The target is a GNAT family acetyltransferase from Actinomycetes.

Target sequence: MSFDALVHDPALDPLSMLLVDDGTVVAALDILHKTVDHAGNTFRVGGLSTVVTRKELRGHGYGLRLVTAARAAMAELDLALFTCDRPLQPFYERAGFRVLPGTTLIGGTPDDPFPSDQPGFDKVTMAAFFSESARQTAGTFEHSRIALHPGPIDKLW

Starting minibinder sequence: MKIIKFNGKKIAILDELNKKPEDGDITLEEFLKLVKKYKGDPSKAILYLIKKGWEVLNYKEFIKEDE

Predicted complex (target, then binder):
């Protein structure tokens, strides 16, 4: 991992969130933002990227509290959409996201796609639907391949 | 929750609870100094936490770097 490289493309408008307990940072994450075309509509989408918590503080719920706050921070968008490793599905469900059964996010770029279902990956797609238009079309996001295309830096989120 | 800005990047800070400092902890002040060290990029400061052994609950897929 190199600190000299860009972590996120500035076009994704990254927002870092911290949970601070008595002056100490105990959890942190990034929210990324992109418009996504799907099923004939354009949606304002947010997604969780880096999510970390202090390991020795497990049992305090800091990660869950921060991710729950991040979901609330994204609620002015149309929907949240991101991938996680399958064992983490229950964690994100507790935070108020739901799994999209059968759904792949296509990362990378249109010329160099990076799908979430490639060999070696065991990922699920998590979502939350906020706007009326997103909620009315939520079913179209299941059993589908969704073109996220965040770029060559953030290949998949 | 409060929002602070540094070089056009936003950091949202949530409420504090009581916790005793331990080895490997980083204060908000120290974290903000890291952000300053990293040219105002809080995401680089978060990657530093990964180097410090923090538990990773999600991570963007692969940044290719020449090494």
């Amino acid at each position: 991992m190199s600190f000299d490289a860009l972590v996120h493309d500035p076009a994704l408008d990254p927002l870092s969130m911290l949970l601070v307990d008595d002056g100490t940072v105990v959890a942190a994450l990034d929210i990324l933002h992109k418009t996504v075309d799907h099923a004939g509509n354009t949606f304002r989408v947010g997604g969780l990227s880096t999510v970390v918590t202090r390991k020795e503080l497990r049992g305090h719920g800091y990660g869950l509290r921060l991710v729950t706050a991040a979901r609330a921070a994204m609620a002015e968008l149309d929907l949240a959409l991101f991938t996680c490793d399958r064992p983490l599905q229950p964690f994100y469900e507790r935070a108020g996201f739901r799994v999209l059964p059968g759904t792949t996010l296509i990362g990378g770029t249109p010329d160099d796609p990076f799908p979430s279902d490639q060999p070696g990956f065991d990922k699920v797609t998590m979502a939350a639907f906020f706007s009326e238009s997103a909620r009315q079309t939520a079913g179209t996001f299941e059993h589908s391949r969704i073109a996220l295309h965040p770029g060559p830096i953030d290949k998949l989120w | 929750m409060k929002i602070i800005k540094f070089n056009g990047k936003k950091i949202a800070i949530l409420d504090e609870l009581n916790k005793k400092p331990e080895d490997g902890d980083i204060t908000l002040e120290e974290f903000l100094k890291l952000v300053k060290k990293y040219k105002g990029d809080p995401s680089k400061a978060i990657l530093y936490l990964i180097k410090k052994g923090w538990e990773v609950l999600n991570y963007k897929e692969f940044i290719k770097e020449d090494e």

Nothing here is measured in a lab: both the structures and the calls on each effect come from a prediction model.

The first candidate carries Lys51→Leu in the binder's second helix. Per the model, this probably leaves recognition of the target intact. The lysine has no steady partner, while the leucine rests against target Phe3. That extra hydrophobic contact brings no clear gain, so the starting design stays the template for further mutations.

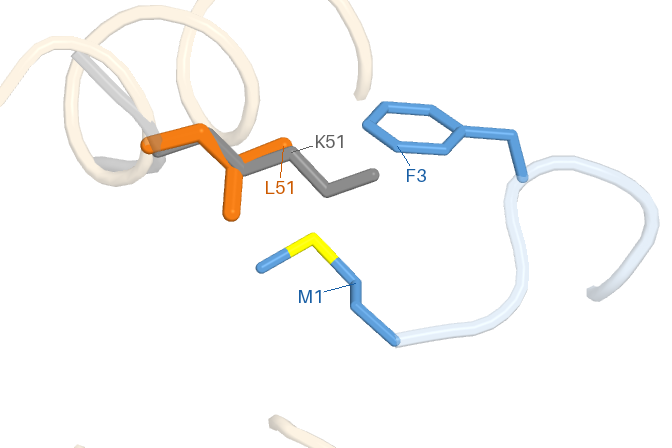
Lys51→Leu near target Met1 and Phe3, with the old side chain gray, the new one orange and target residues blue. Dashes in these pictures mark polar contacts in a single prediction; the description keeps to bonds found in a majority of the models.

With Ala12→Leu in the second strand and Glu65→Ser in a loop, the binder likely ranks below the template. Position 12 keeps its backbone hydrogen bonds to target Ser16 and Leu18 and its contact with Met17, and now reaches Leu15. Position 65 has no steady contact either way. Elsewhere, binder Asn58 loses a bond to target Thr83, and binder Lys60 leaves target Val7. Neither mutation can be blamed separately.

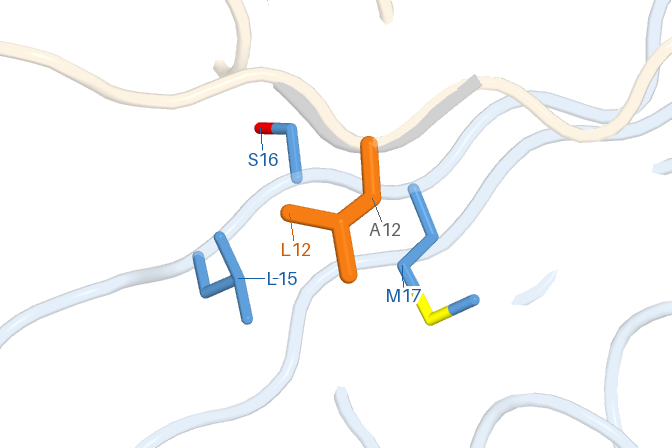
Ala12→Leu beside target Leu15, Ser16 and Met17.

Here's what Ser43→Asp and Tyr48→Asp, both in the second helix, do to this binder: they lower its predicted affinity. Ser43 hydrogen-bonds to target Asp30. The aspartate bonds to target Ser16 instead and puts a negative charge close to Asp30, so repulsion is a plausible cause. Position 48 has no steady target contact, though its mutation could matter indirectly.

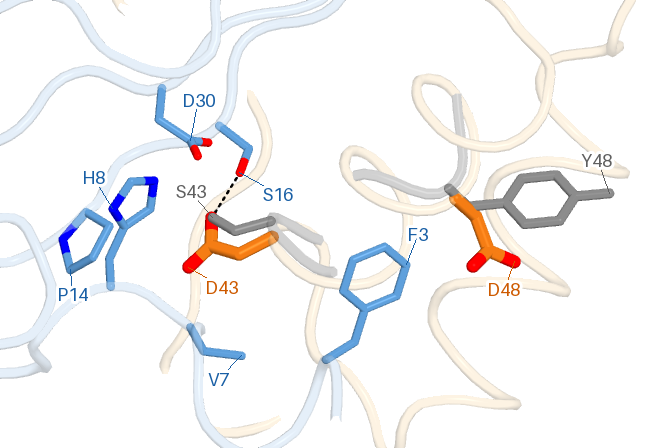
Ser43→Asp and Tyr48→Asp with target residues including Val7, His8, Ser16 and Asp30.

The candidate with the loop mutations Leu57→Asn and Lys64→Thr is expected to bind less avidly than the template. Leu57 lies against target Val51 and Phe91, whereas Lys64 has no regular partner. A polar amide would suit that greasy patch poorly, but the model cannot place this candidate reliably, so the inference rests on the old contacts.

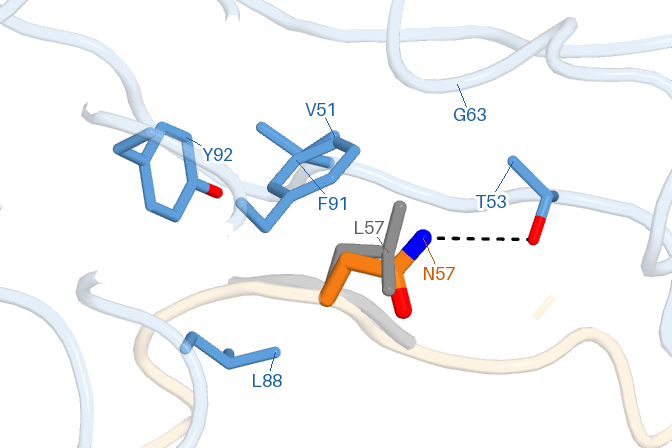
Leu57→Asn with target Val51, Phe91, Tyr92 and their neighbors.

Per the model, Asp25→Leu in a loop plus Ile50→Tyr in the second helix probably impairs recognition severely. In the template, Asp25 forms a salt bridge with target Arg54, and Ile50 touches target Val52. Leucine cannot make that bridge, and tyrosine may be too bulky, but the new binding geometry is too uncertain to check either idea.

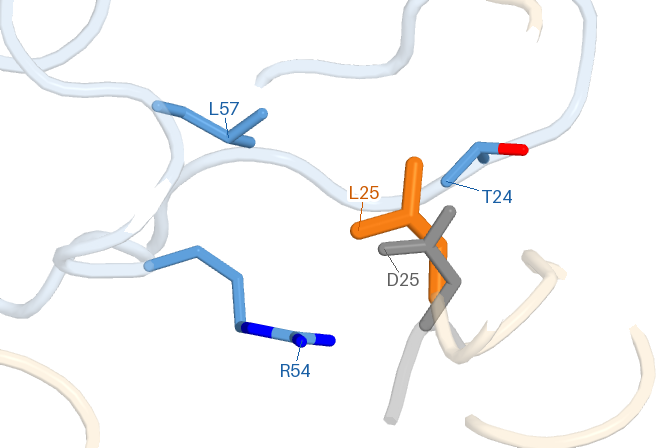
Asp25→Leu with target Thr24, Arg54 and Leu57.

With Leu57→Ala alone, the binder likely ranks below the template. Alanine still touches target Val51 and Phe91, but the bond to Tyr92 disappears, and neighboring binder Asn58 loses its bonds to target Val51 and Thr83. Since the asparagine candidate also falls behind, leucine's hydrophobic bulk seems to help seat this loop.

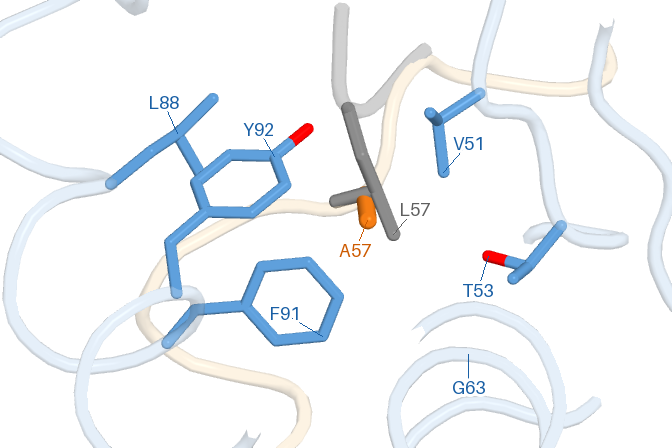
Leu57→Ala among target residues including Val51, Phe91 and Tyr92.

Here's what Glu16→Ile in the second strand and Tyr59→Asn in a loop do together: they raise predicted affinity. Isoleucine keeps the backbone bond to target Val20, adds one to Asp22, and picks up Leu19 and Tyr62. It also removes a negative charge beside target Asp21. Where Tyr59 only grazes target Ser49, Asn59 hydrogen-bonds to target Thr83 and Lys123. Either mutation could account for the gain, and both go into the new template.

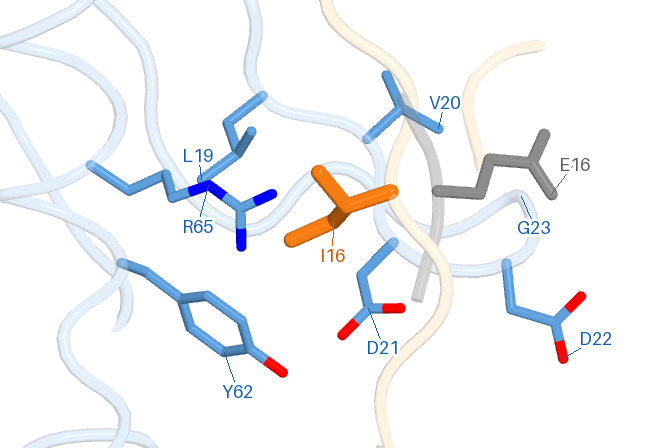
Glu16→Ile with target Leu19, Asp21, Tyr62 and nearby residues.

The binder with Leu14→Met in the second strand and Ile46→Asn in the second helix is predicted to bind far less avidly than this template. Methionine preserves the strand pairing and the contact with target Leu19, and adds Ala69. Ile46 nestles among target Ala28, Leu29, Thr50 and Val52, of which asparagine retains only Thr50. Lost hydrophobic packing there is the likelier cause, although the pair is not separated.

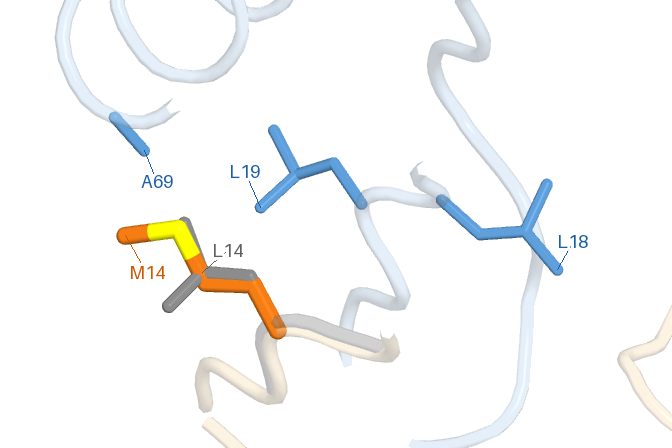
Leu14→Met beside target Leu18, Leu19 and Ala69.

Per the model, the loop mutation Pro21→Leu probably weakens recognition sharply. Proline has no steady target contact here, and leucine merely brushes target Thr24, so the contacts don't explain the drop. Proline's rigid ring may help hold the loop in shape.

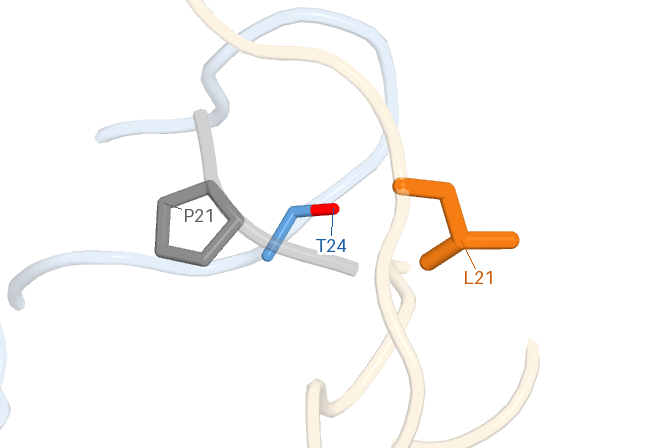
Pro21→Leu near target Thr24, with the old binder laid onto the new pose.

With Asp25→Ser, the candidate likely ranks below the template. Aspartate sits against target Thr24 and pairs with Arg54, while the neutral serine hardly reaches either. This single mutation suggests that the salt bridge matters, consistent with the earlier candidate carrying leucine here.

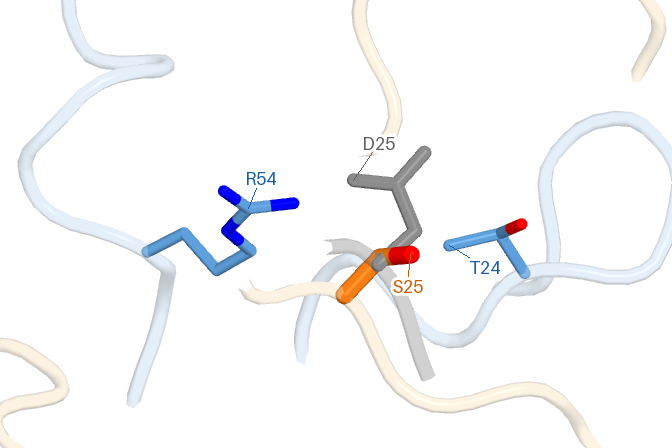
Asp25→Ser beside target Thr24 and Arg54.

Here's what Lys37→Arg in the first helix and Leu47→Lys in the second do: they leave predicted affinity about the same. Position 37 gives up only a glancing contact with target Phe3. Lys47 keeps leucine's contact with target Val7 and adds Thr50, perhaps because its long hydrocarbon stem can stand in for leucine. The template is unchanged.

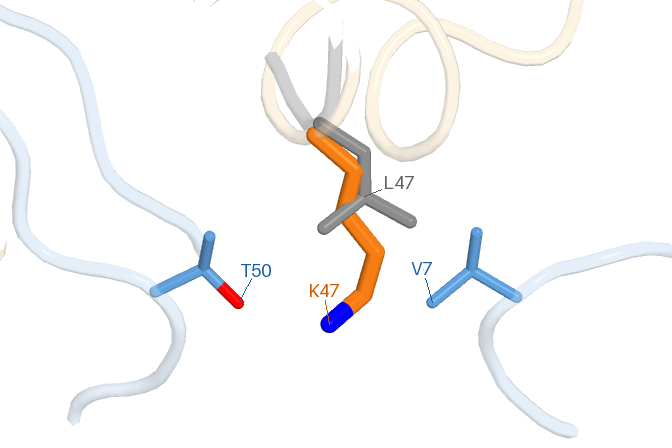
Leu47→Lys with target Val7 and Thr50.

The binder with Ile16→Asp is expected to bind less avidly than the template. The backbone bonds to target Val20 and Asp22 survive, but contact with Leu19 and Tyr62 goes, and the new carboxylate lies close to target Asp21. Taken with the original glutamate, this suggests that the site prefers a hydrophobic side chain to an acid.

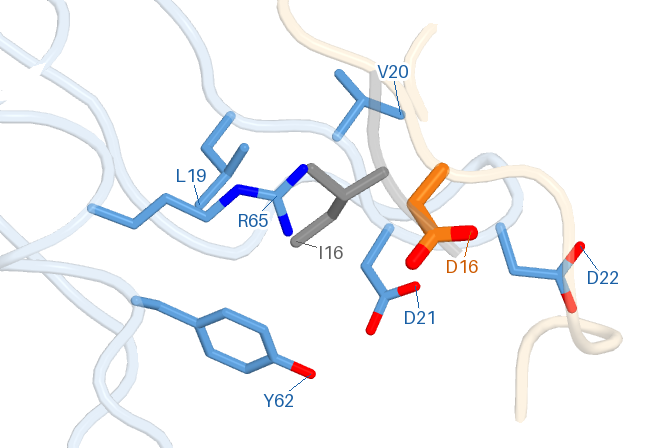
Ile16→Asp with target residues including Leu19, Asp21 and Tyr62.

Per the model, the loop mutation Glu55→Pro probably impairs recognition of the target. Proline retains the backbone bond with target Thr53 and touches target Lys55, but forfeits glutamate's salt bridge to Arg58. Next door, binder Trp54 slips off target Ala27. The missing charge, a more constrained backbone or both could be responsible.

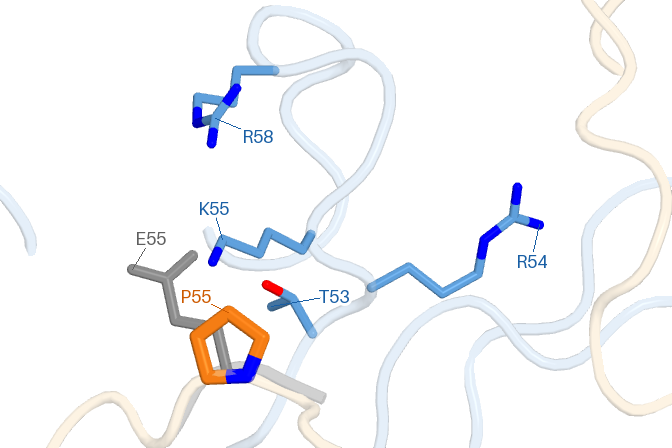
Glu55→Pro with target Thr53, Arg54, Lys55 and Arg58.

With Lys19→Arg, in the loop after the second strand, the binder likely ranks far above the template. Lysine only skims target Asp21 and Tyr62. Arginine lies against target Leu57 and His60, and its backbone bonds to Asp21, while binder Pro21 gains contact with target Asp22. The broad, flat guanidinium group may pack well enough to outweigh the nearby positive charge of target Arg54. This candidate becomes the template.

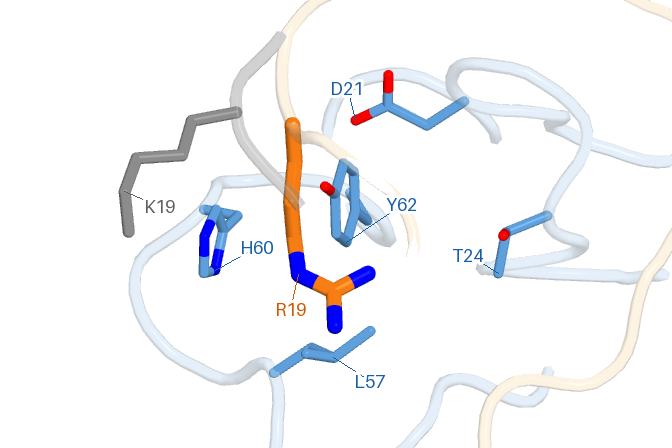
Lys19→Arg with target Asp21, Leu57, His60 and their neighbors.

Here's what Ala12→Ile in the second strand and Trp54→Asn in a loop do: they greatly lower predicted affinity. Like leucine earlier, Ile12 keeps its backbone bonds and reaches target Leu15, though binder Lys10 loses its pairing with target Ser16. Trp54 spans two target segments, Val25 to Ala27 and Val52 to Arg54, and asparagine reaches only the latter. Losing that aromatic bridge looks costly, but position 12 may contribute.

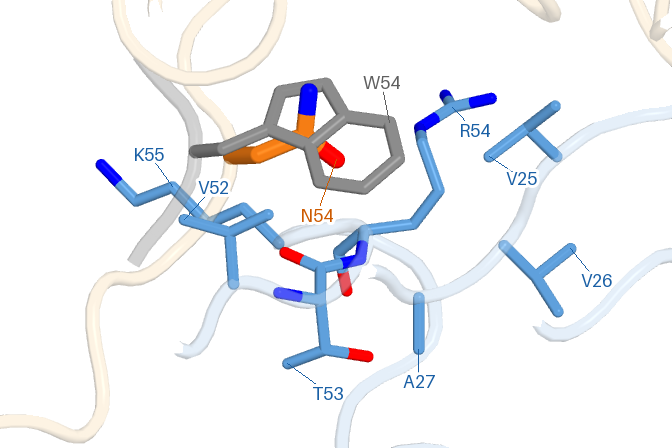
Trp54→Asn with target Val25 to Ala27 and Val52 to Lys55.

The candidate with the loop mutations Glu55→Pro and Lys60→Leu is predicted to bind far less avidly than the template. Proline again removes the salt bridge to target Arg58, while position 60 scarcely meets target Asp85 with either side chain. Binder Arg19 also loses its hold on target Leu57 and His60. The drop exceeds that for Glu55→Pro alone, but the template differs too, so the excess cannot be assigned to Lys60→Leu.

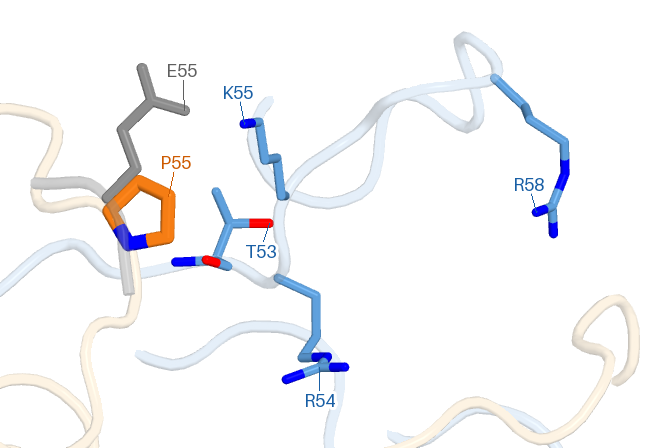
Glu55→Pro beside target Thr53, Arg54, Lys55 and Arg58.

The best design overall carries Glu16→Ile, Lys19→Arg and Tyr59→Asn. It ranks far above the start in the predictions, with a confidently modelled interface.

Final sequence: MKIIKFNGKKIAILDILNRKPEDGDITLEEFLKLVKKYKGDPSKAILYLIKKGWEVLNNKEFIKEDE

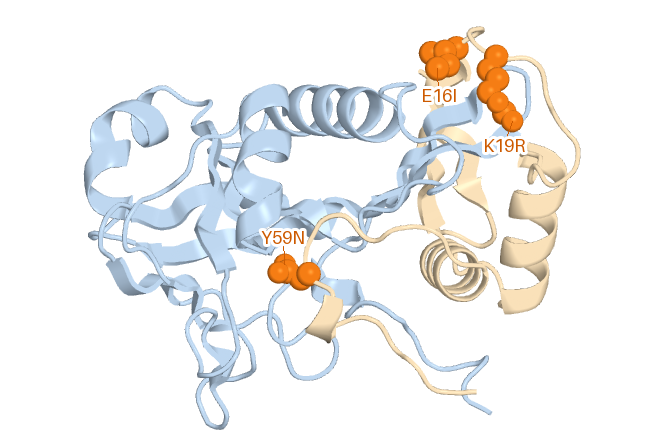
The whole final complex, with the target pale blue, the binder pale orange and the side chains that differ from the start as orange spheres.

For this target, the predictions favor a binder strand, roughly positions 10 to 16, that pairs backbone to backbone with target Ser16 to Asp22. Position 16 does better with isoleucine against target Leu19 and Tyr62 than with an acid beside Asp21. Arginine at binder position 19, reaching target Leu57 and His60, gives the clearest single gain.

Elsewhere on the binder, they favor leucine at 57 against target Val51 and Phe91, acids at 25 and 55 facing target Arg54 and Arg58, and proline at 21. Evidence from paired mutations, which is less certain, supports a hydrophobic residue at 46, a large aromatic at 54, a neutral hydrogen-bonding side chain at 43, and asparagine at 59 by target Thr83 and Lys123.

The predictions argue against putting acids next to target Asp21 or Asp30, removing the salt bridges at binder positions 25 and 55, and making the hydrophobic anchors at 46, 54 and 57 small or polar. Both candidates with a larger residue at binder position 12 also rank lower, so alanine is the safer choice there.